# Substitutions at an antibody interface with an Hpt domain protein

The Hpt domain protein from Phycisphaeraceae posed a problem of mixed chemistry. Its largely helical site set nonpolar side chains, which benefit from burial, among charged and polar groups, which need new partners when stripped of water.

Target sequence: MSQVPEPLLSEFADDPDMRELVEMFVEELPGRVSSIEAALAEGLLEDLARLSHQLKGAAGGYGFMPITDAAREVEALAKSGAELDALRGEVDALLGLCRRAQA

Starting antibody Fv: VH: QVQLVQSGAEVAKPGTSVKLSCKASGYTFTGYAIQWVKQRPGQGLEWIGTIFIIYGKTGYAQKFQGKATLTADKSSKTVYMHLSSLASEDSAVYYCARFNLFDYPIKDYWGQGTSVTVSS VL: DIVMTQSHLSMSTSLGDPVSITCKASQDIEYDLAWYQQKPGQSPRRLIYSAADRDIGVPDRFTGSGAGTDFTFTISSVQAEDLAVYYCQQYDGLPLTFGGGTKLEIK

Every structure and effect described here was computed, and none was measured in a laboratory. Numbering is sequential along each chain. Binder residues are labelled VH or VL, and unlabelled residues belong to the target.

Initially, VH CDR-H3 lay against the surface around Tyr62, the other VH loops reached Asp17, Met18 and Glu20, and VL covered Arg50, His53 and Gln54. Each design was made from the running best, at first the starting Fv, and only improvements were carried forward.

## VH Gly31 to Arg, VH Ile54 to Arg, VL Tyr49 to Leu

These substitutions produced a far weaker predicted binder, which could not be placed reliably on the target. VH Ile54 had rested against Asp17 and Met18, while VH Gly31 had grazed Leu21 and VL Tyr49 had grazed Gln54. Long, charged arginines may have suited the surface near Met18 and Leu21 poorly, although no substitution was tested alone.

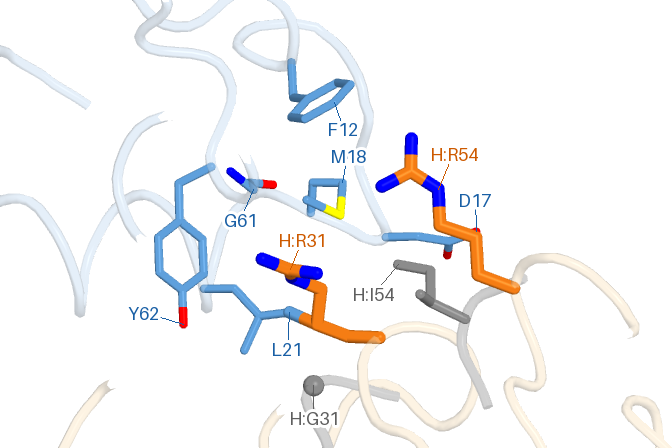
VH Ile54 to Arg and VH Gly31 to Arg near Asp17, Met18 and Leu21, with old side chains gray, new ones orange and target residues blue. Throughout, dashed lines are the polar contacts of just the one model drawn; some don't hold up in repeat predictions, and the text doesn't count them.

## VH Tyr104 to Gly, VH Pro105 to Ser, VL Tyr49 to Arg

This design was predicted to associate about as readily as the running best. Removing the VH Tyr104 ring cost its packing against Phe25, Glu28 and Tyr62 and its hydrogen bond to Tyr62. New hydrogen bonds may have compensated, joining VH Ser105 to Glu28, VH Asn100 to Tyr62, and the backbones of VH Phe102 and Ala58. VL Arg49 remained marginal at Gln54.

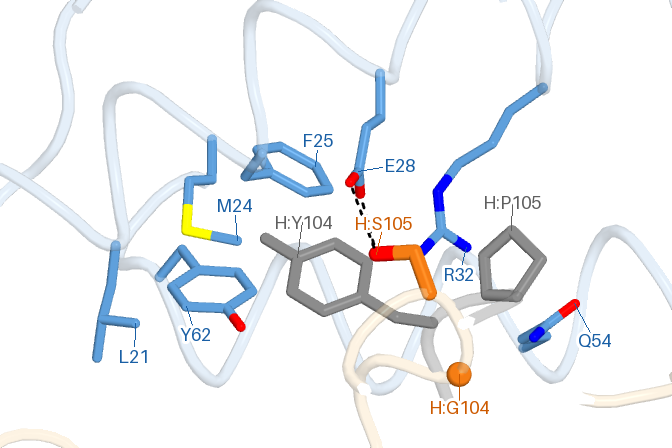
VH Tyr104 to Gly and VH Pro105 to Ser beside Phe25, Glu28 and Tyr62.

## VH Gly31 to Met, VL Asp32 to Thr, VL Asp53 to His

The combination was likely a large setback, and its binding geometry was uncertain. VL Asp32 had hydrogen-bonded to His53, and VL Asp53 had formed a salt bridge with Arg50 and a hydrogen bond with Gln54. Losing both carboxylates opposite this basic stretch was a plausible cause, as was added bulk at VH position 31.

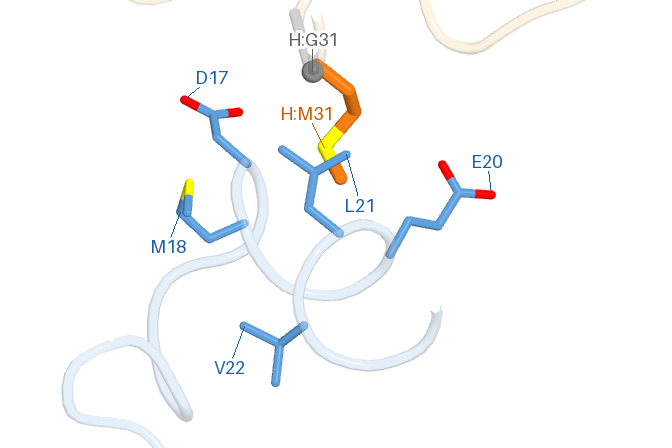
VH Gly31 to Met, overlaid on the earlier design's pose, near Glu20 and Leu21.

## VH Gly31 to Phe, VH Phe102 to Tyr, VL Ser50 to His

Against the running best, predicted binding was far worse, and no dependable pose emerged. VH Phe102 had lain against Ala58, Gly61 and Tyr62, and VL Ser50 had hydrogen-bonded to Gln54. Each substitution added bulk, suggesting crowding. Replacing VH Gly31 had again accompanied a large loss, though never in isolation.

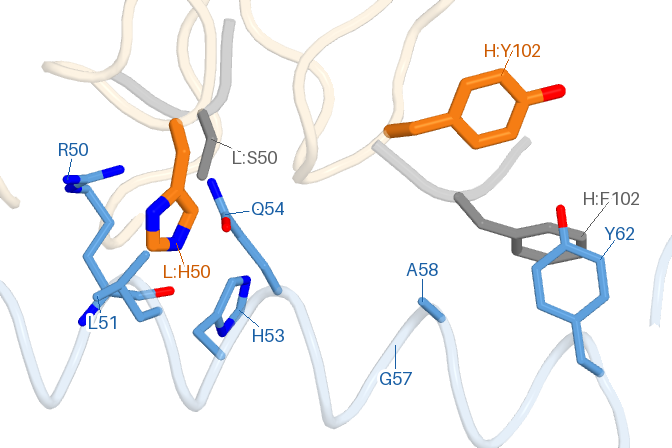
VH Phe102 to Tyr and VL Ser50 to His, overlaid on the earlier design's pose, near Gln54, Ala58 and Tyr62.

## VH Ile54 to Asn, VL Ser50 to Thr, VL Asp53 to Gln

When these substitutions were modeled, the stability of the complex was essentially unaffected. VH Asn54 kept contact with Asp17 but not Met18, and VL Gln53 offered Arg50 a hydrogen bond in place of the salt bridge. VL Thr50 still bonded to Gln54 and now leaned on Arg50. Added hydrogen bonds from VH CDR-H3 to Ala58 and Tyr62 may have offset the losses.

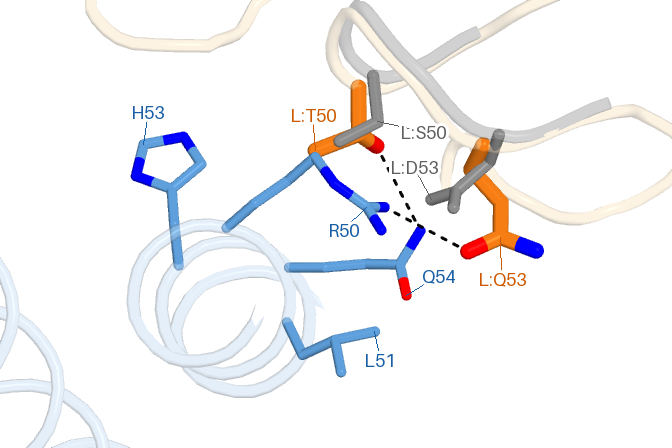
VL Asp53 to Gln and VL Ser50 to Thr facing Arg50 and Gln54.

## VH Tyr55 to Ile

Carrying VH Ile55, the Fv was expected to bind like the running best. Neither side chain engaged the target consistently, which probably explained the tolerance. Elsewhere, VH Asp103 gained packing against Gln54, and VH Tyr104 lost its hydrogen bond to Tyr62.

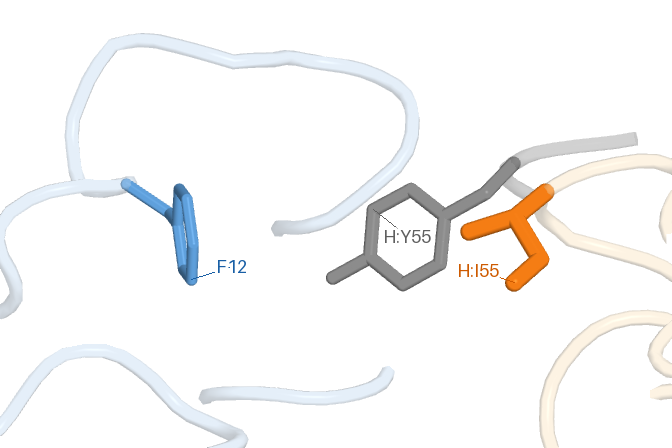
VH Tyr55 to Ile, shown with Phe12.

## VH Asp103 to Ala, VH Tyr104 to Met, VL Ser50 to Thr

These substitutions gave a stronger predicted binder, which became the running best. VH Asp103 had only skimmed Arg32 and Gln54, whereas the alanine made a backbone hydrogen bond to Arg32 and packed against Gln54. VH Met104 gave up the hydrogen bond to Tyr62 but kept the ring's packing partners and added Met24, perhaps because a flexible nonpolar chain followed this surface better. VL Thr50 preserved the Gln54 contacts, and VH Pro105 settled against Glu28. The individual contributions were not separable.

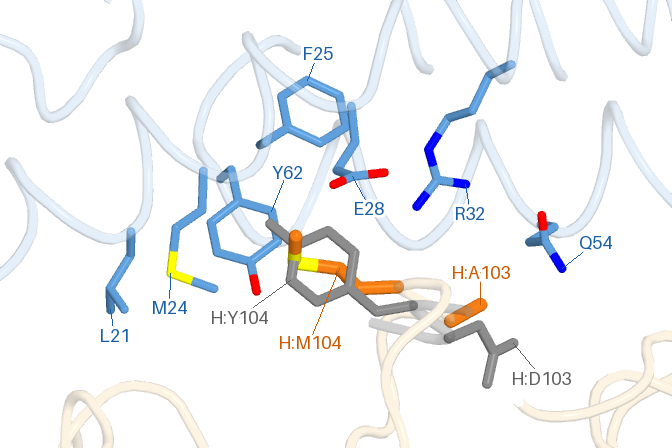
VH Tyr104 to Met and VH Asp103 to Ala among Met24, Arg32, Gln54 and Tyr62.

## VH Phe102 to Lys, VL Tyr49 to Glu, VL Ala52 to Gly

This design was predicted to associate less readily than the running best. VH Lys102 lay against Gly57, leaving the Ala58, Gly61 and Tyr62 patch that the ring had covered. VL Gly52 lost most contact with Arg50, and the salt bridge from VL Glu30 to Lys79 disappeared. A new hydrogen bond from VL Glu49 to Gln54 apparently did not repay these losses.

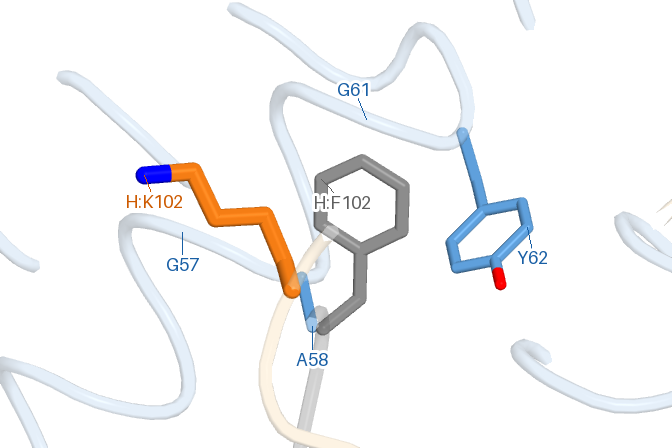
VH Phe102 to Lys beside Gly57, Ala58, Gly61 and Tyr62.

## VH Ala103 to Asp, VL Glu30 to Ser, VL Tyr31 to Phe

The combination was likely an improvement and was carried forward. VL Glu30 had paired with Lys79 but also sat close to Glu75. Serine hydrogen-bonded to Lys79, possibly relieving repulsion between the acids. VL Phe31 kept the ring's packing against Glu46, Ala49, Arg50 and His53, while losing the Glu46 hydrogen bond and the Lys79 contact. The restored VH Asp103 only brushed Arg32 and Ala58, so the alanine's contacts appeared dispensable.

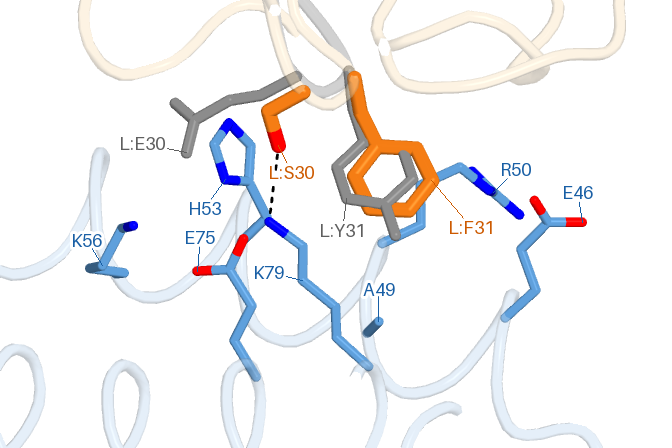
VL Tyr31 to Phe and VL Glu30 to Ser near Glu46, His53, Glu75 and Lys79.

## VH Ile54 to His, VH Phe102 to His, VL Thr50 to His

Compared with the running best, computed binding was far worse. VH His102 made a backbone hydrogen bond with Ala58 and touched Gly61, but no longer packed against Tyr62. VH His54 kept Met18 and bonded to Asp15, while VL His50 kept Gln54 and lost Arg50. Polar rings may have replaced the earlier packing poorly, although no single position could be blamed.

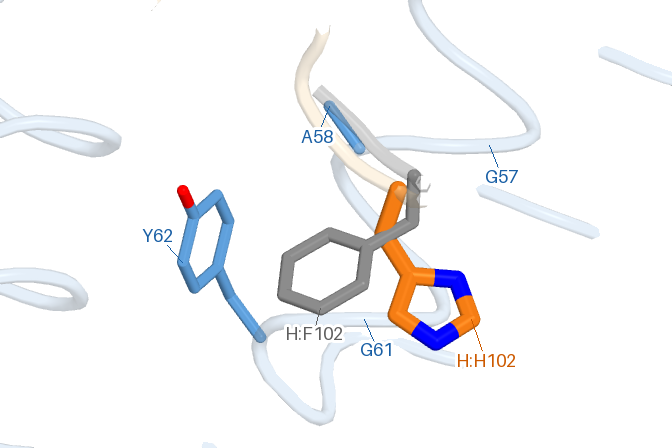
VH Phe102 to His beside Ala58, Gly61 and Tyr62.

## VL Asp32 to Thr

When VL Asp32 to Thr was modeled alone, the complex was strongly destabilized. The aspartate had both hydrogen-bonded to His53 and packed against it, whereas threonine scarcely reached it. A branched, neutral side chain probably could not reproduce the carboxylate's fit to the imidazole. This substitution may also have contributed to the earlier loss that included it.

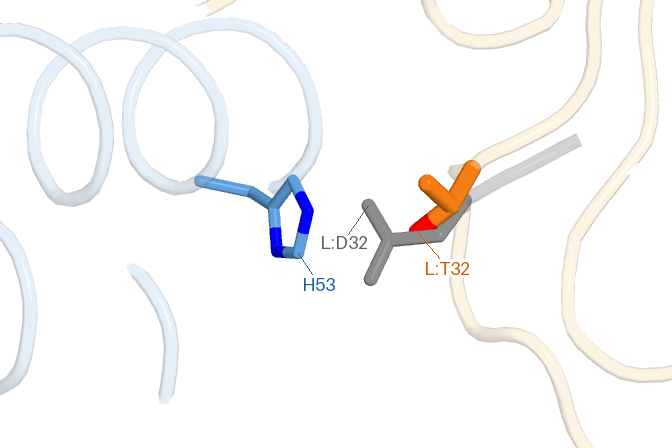
VL Asp32 to Thr opposite His53.

## VH Thr28 to Lys, VH Tyr32 to Phe, VH Pro105 to Ala, VH Ile106 to Val

Carrying these substitutions, the Fv was predicted to bind better and became the running best. VH Lys28 exchanged a hydrogen bond to Glu20 for packing against Asp17, and its charge may have suited this acidic edge. VH Phe32 stayed on Leu21, VH Ala105 remained peripheral to Arg32, and VH Val106 lacked the Met24 contact in this model. The contacts did not clearly explain the gain.

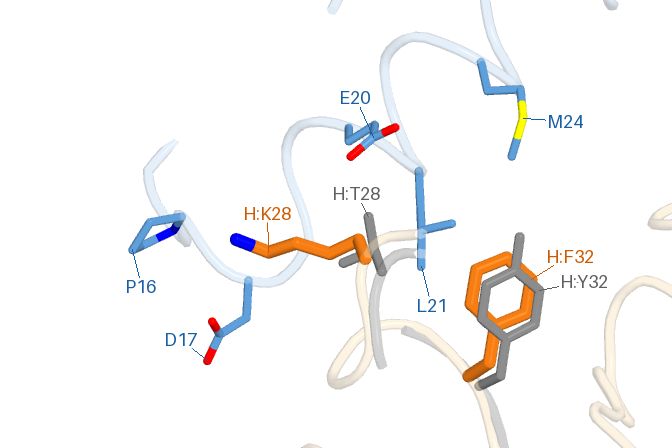
VH Thr28 to Lys and VH Tyr32 to Phe near Asp17, Glu20 and Leu21.

## VH Asn100 to Leu

Introducing VH Leu100 gave a stronger predicted binder, and the substitution was kept. The asparagine had hydrogen-bonded to Tyr62, which leucine merely grazed, so direct contacts did not account for the result. A nonpolar side chain may have been less costly to bury than an amide.

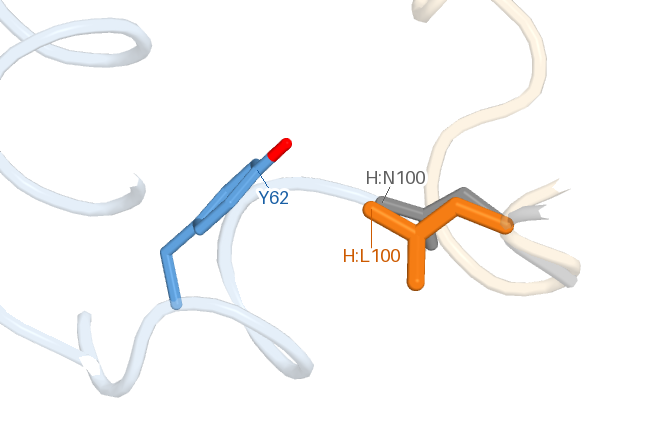
VH Asn100 to Leu beside Tyr62.

## VH Asp103 to Leu, VL Phe31 to Leu, VL Asp32 to Thr

This design was predicted to associate far less readily, and its position on the target was unresolved. In the running best, VH Asp103 had by now formed a salt bridge with Arg32 and a hydrogen bond with Tyr62, neither possible for a leucine side chain. VL Phe31 had spanned the helix from Glu46 to His53. However, VL Asp32 to Thr had been damaging alone and could have explained the loss.

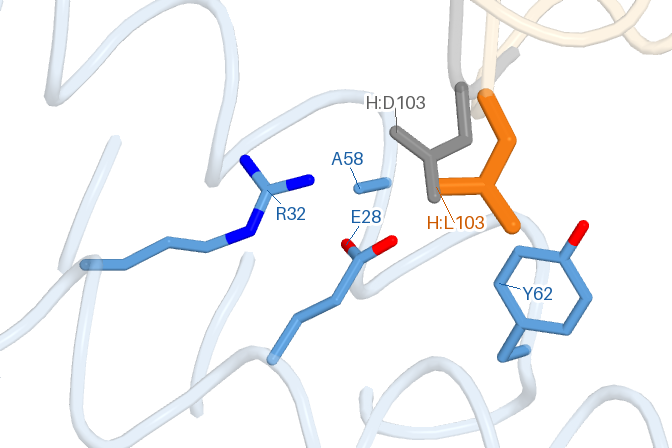
VH Asp103 to Leu near Arg32, Ala58 and Tyr62.

## VH Gly56 to Asp, VH Phe99 to Tyr, VH Val106 to Ile, VL Thr50 to Ser

The combination was likely neutral and was not retained. VH positions 56 and 99 made no persistent target contact, and valine and isoleucine at VH position 106 both met Met24 here. VL Ser50 kept the Gln54 hydrogen bond but not the Arg50 packing. Elsewhere, VH Leu100 closed against Tyr62 and VL Ser30 lost its bond to Lys79, changes that may have balanced out.

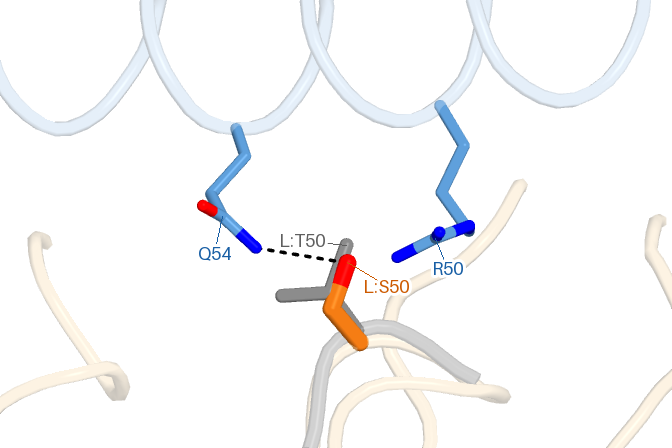
VL Thr50 to Ser facing Arg50 and Gln54.

## VH Phe32 to Asn, VH Leu100 to Ile, VL Phe31 to Val

Relative to the running best, predicted binding was far worse. VH Asn32 largely lost Leu21, and VL Val31 covered Arg50 and His53 but not Glu46 or Ala49. VH Ile100 made only glancing contacts. Hydrogen bonds from VH Thr30 to Asp17 and VL Ser30 to Lys79 disappeared, although VH Lys74 gained a salt bridge with Asp17. Reduced aromatic coverage was a plausible cause.

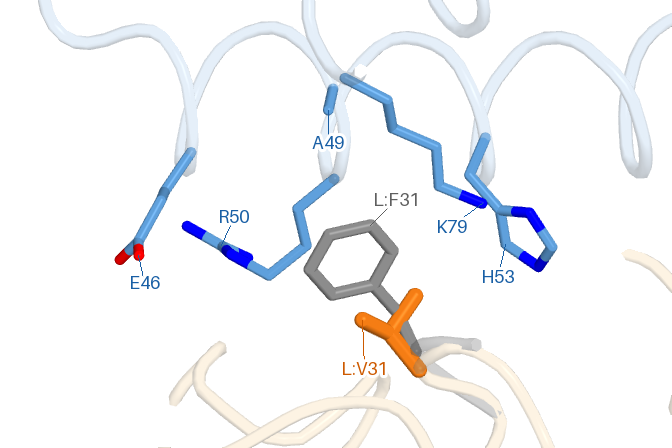
VL Phe31 to Val beside Glu46, Ala49, Arg50 and His53.

## VH Leu101 to Trp, VH Phe102 to Tyr, VL Thr50 to Ser

When these substitutions were modeled, the complex was stabilized, and the design became the running best. VH Tyr102 preserved the backbone hydrogen bond with Ala58 and the packing against Gly61 and Tyr62, suggesting that its earlier setback arose from the accompanying substitutions. VH Trp101 made no lasting target contact, VL Ser50 loosened from Arg50 and Gln54, and VH Leu100 gained packing against Tyr62. The contacts left the gain largely unexplained, though the tryptophan may have shaped the loop.

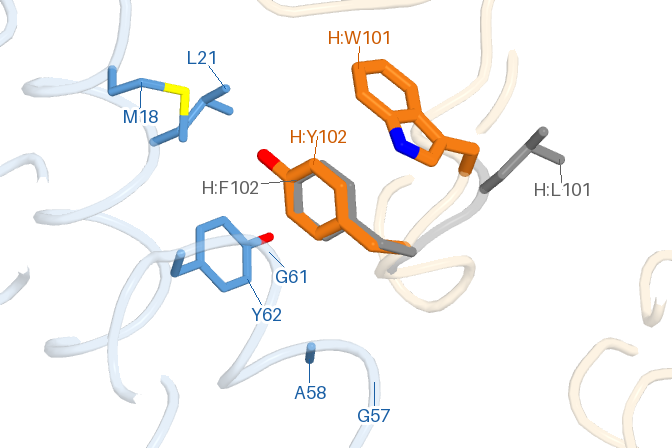
VH Phe102 to Tyr and VH Leu101 to Trp, shown with Leu21, Ala58, Gly61 and Tyr62.

## VH Ile54 to Arg, VL Phe31 to Leu, VL Ala51 to Arg

Carrying these substitutions, the Fv was expected to bind far worse, and no trustworthy arrangement was found. VH Ile54 had covered Met18, VL Phe31 had covered the helix around Ala49, and VL Ala51 had lain just within reach of Arg50. Lost nonpolar packing and a new positive charge near Arg50 could each have contributed.

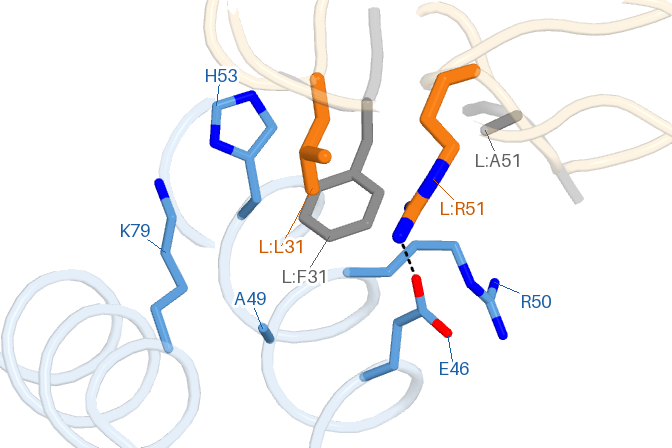
VL Phe31 to Leu and VL Ala51 to Arg near Ala49, Arg50 and His53.

## The final design and the target's preferences

The overall best was the design that introduced VH Trp101 and VH Tyr102, with predicted binding far better than that of the starting Fv. It also carried VH Lys28, VH Phe32, VH Leu100, VH Met104, VH Ala105, VH Val106, VL Ser30 and VL Phe31. VH Asp103 and VL Ser50 had returned to their starting identities.

Final sequence: VH: QVQLVQSGAEVAKPGTSVKLSCKASGYKFTGFAIQWVKQRPGQGLEWIGTIFIIYGKTGYAQKFQGKATLTADKSSKTVYMHLSSLASEDSAVYYCARFLWYDMAVKDYWGQGTSVTVSS VL: DIVMTQSHLSMSTSLGDPVSITCKASQDISFDLAWYQQKPGQSPRRLIYSAADRDIGVPDRFTGSGAGTDFTFTISSVQAEDLAVYYCQQYDGLPLTFGGGTKLEIK

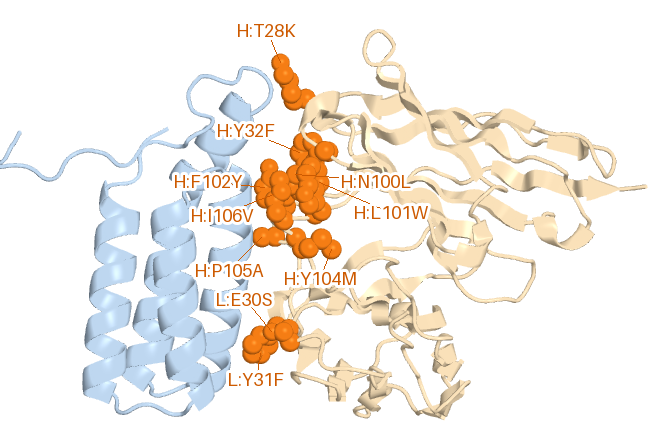
The final complex, with the target pale blue, the binder pale orange and side chains that differ from the start as orange spheres.

The predictions favored aromatic rings at VH position 102, over Gly61 and Tyr62, at VH position 32, on Leu21, and at VL position 31, along the helix from Glu46 to His53. Aliphatic side chains completed the packing, with VH Ile54 on Met18, VH Leu100 on Tyr62 and VH Val106 on Met24. Of these preferences, only that for VH Leu100 was isolated.

Among polar contacts, the predictions most clearly favored VL Asp32 against His53. VH Asp103 paired with Arg32 and VL Asp53 with Arg50, although each was replaceable in some combinations. A small neutral residue at VL position 30 appeared to suit the neighboring Glu75 and Lys79.

The predictions disfavored threonine at VL position 32. Less certainly, because the substitutions came in groups, they also disfavored bulk at VH position 31, arginine at VH position 54, lysine or histidine at VH position 102, histidine at VL position 50, and loss of the ring at VL position 31.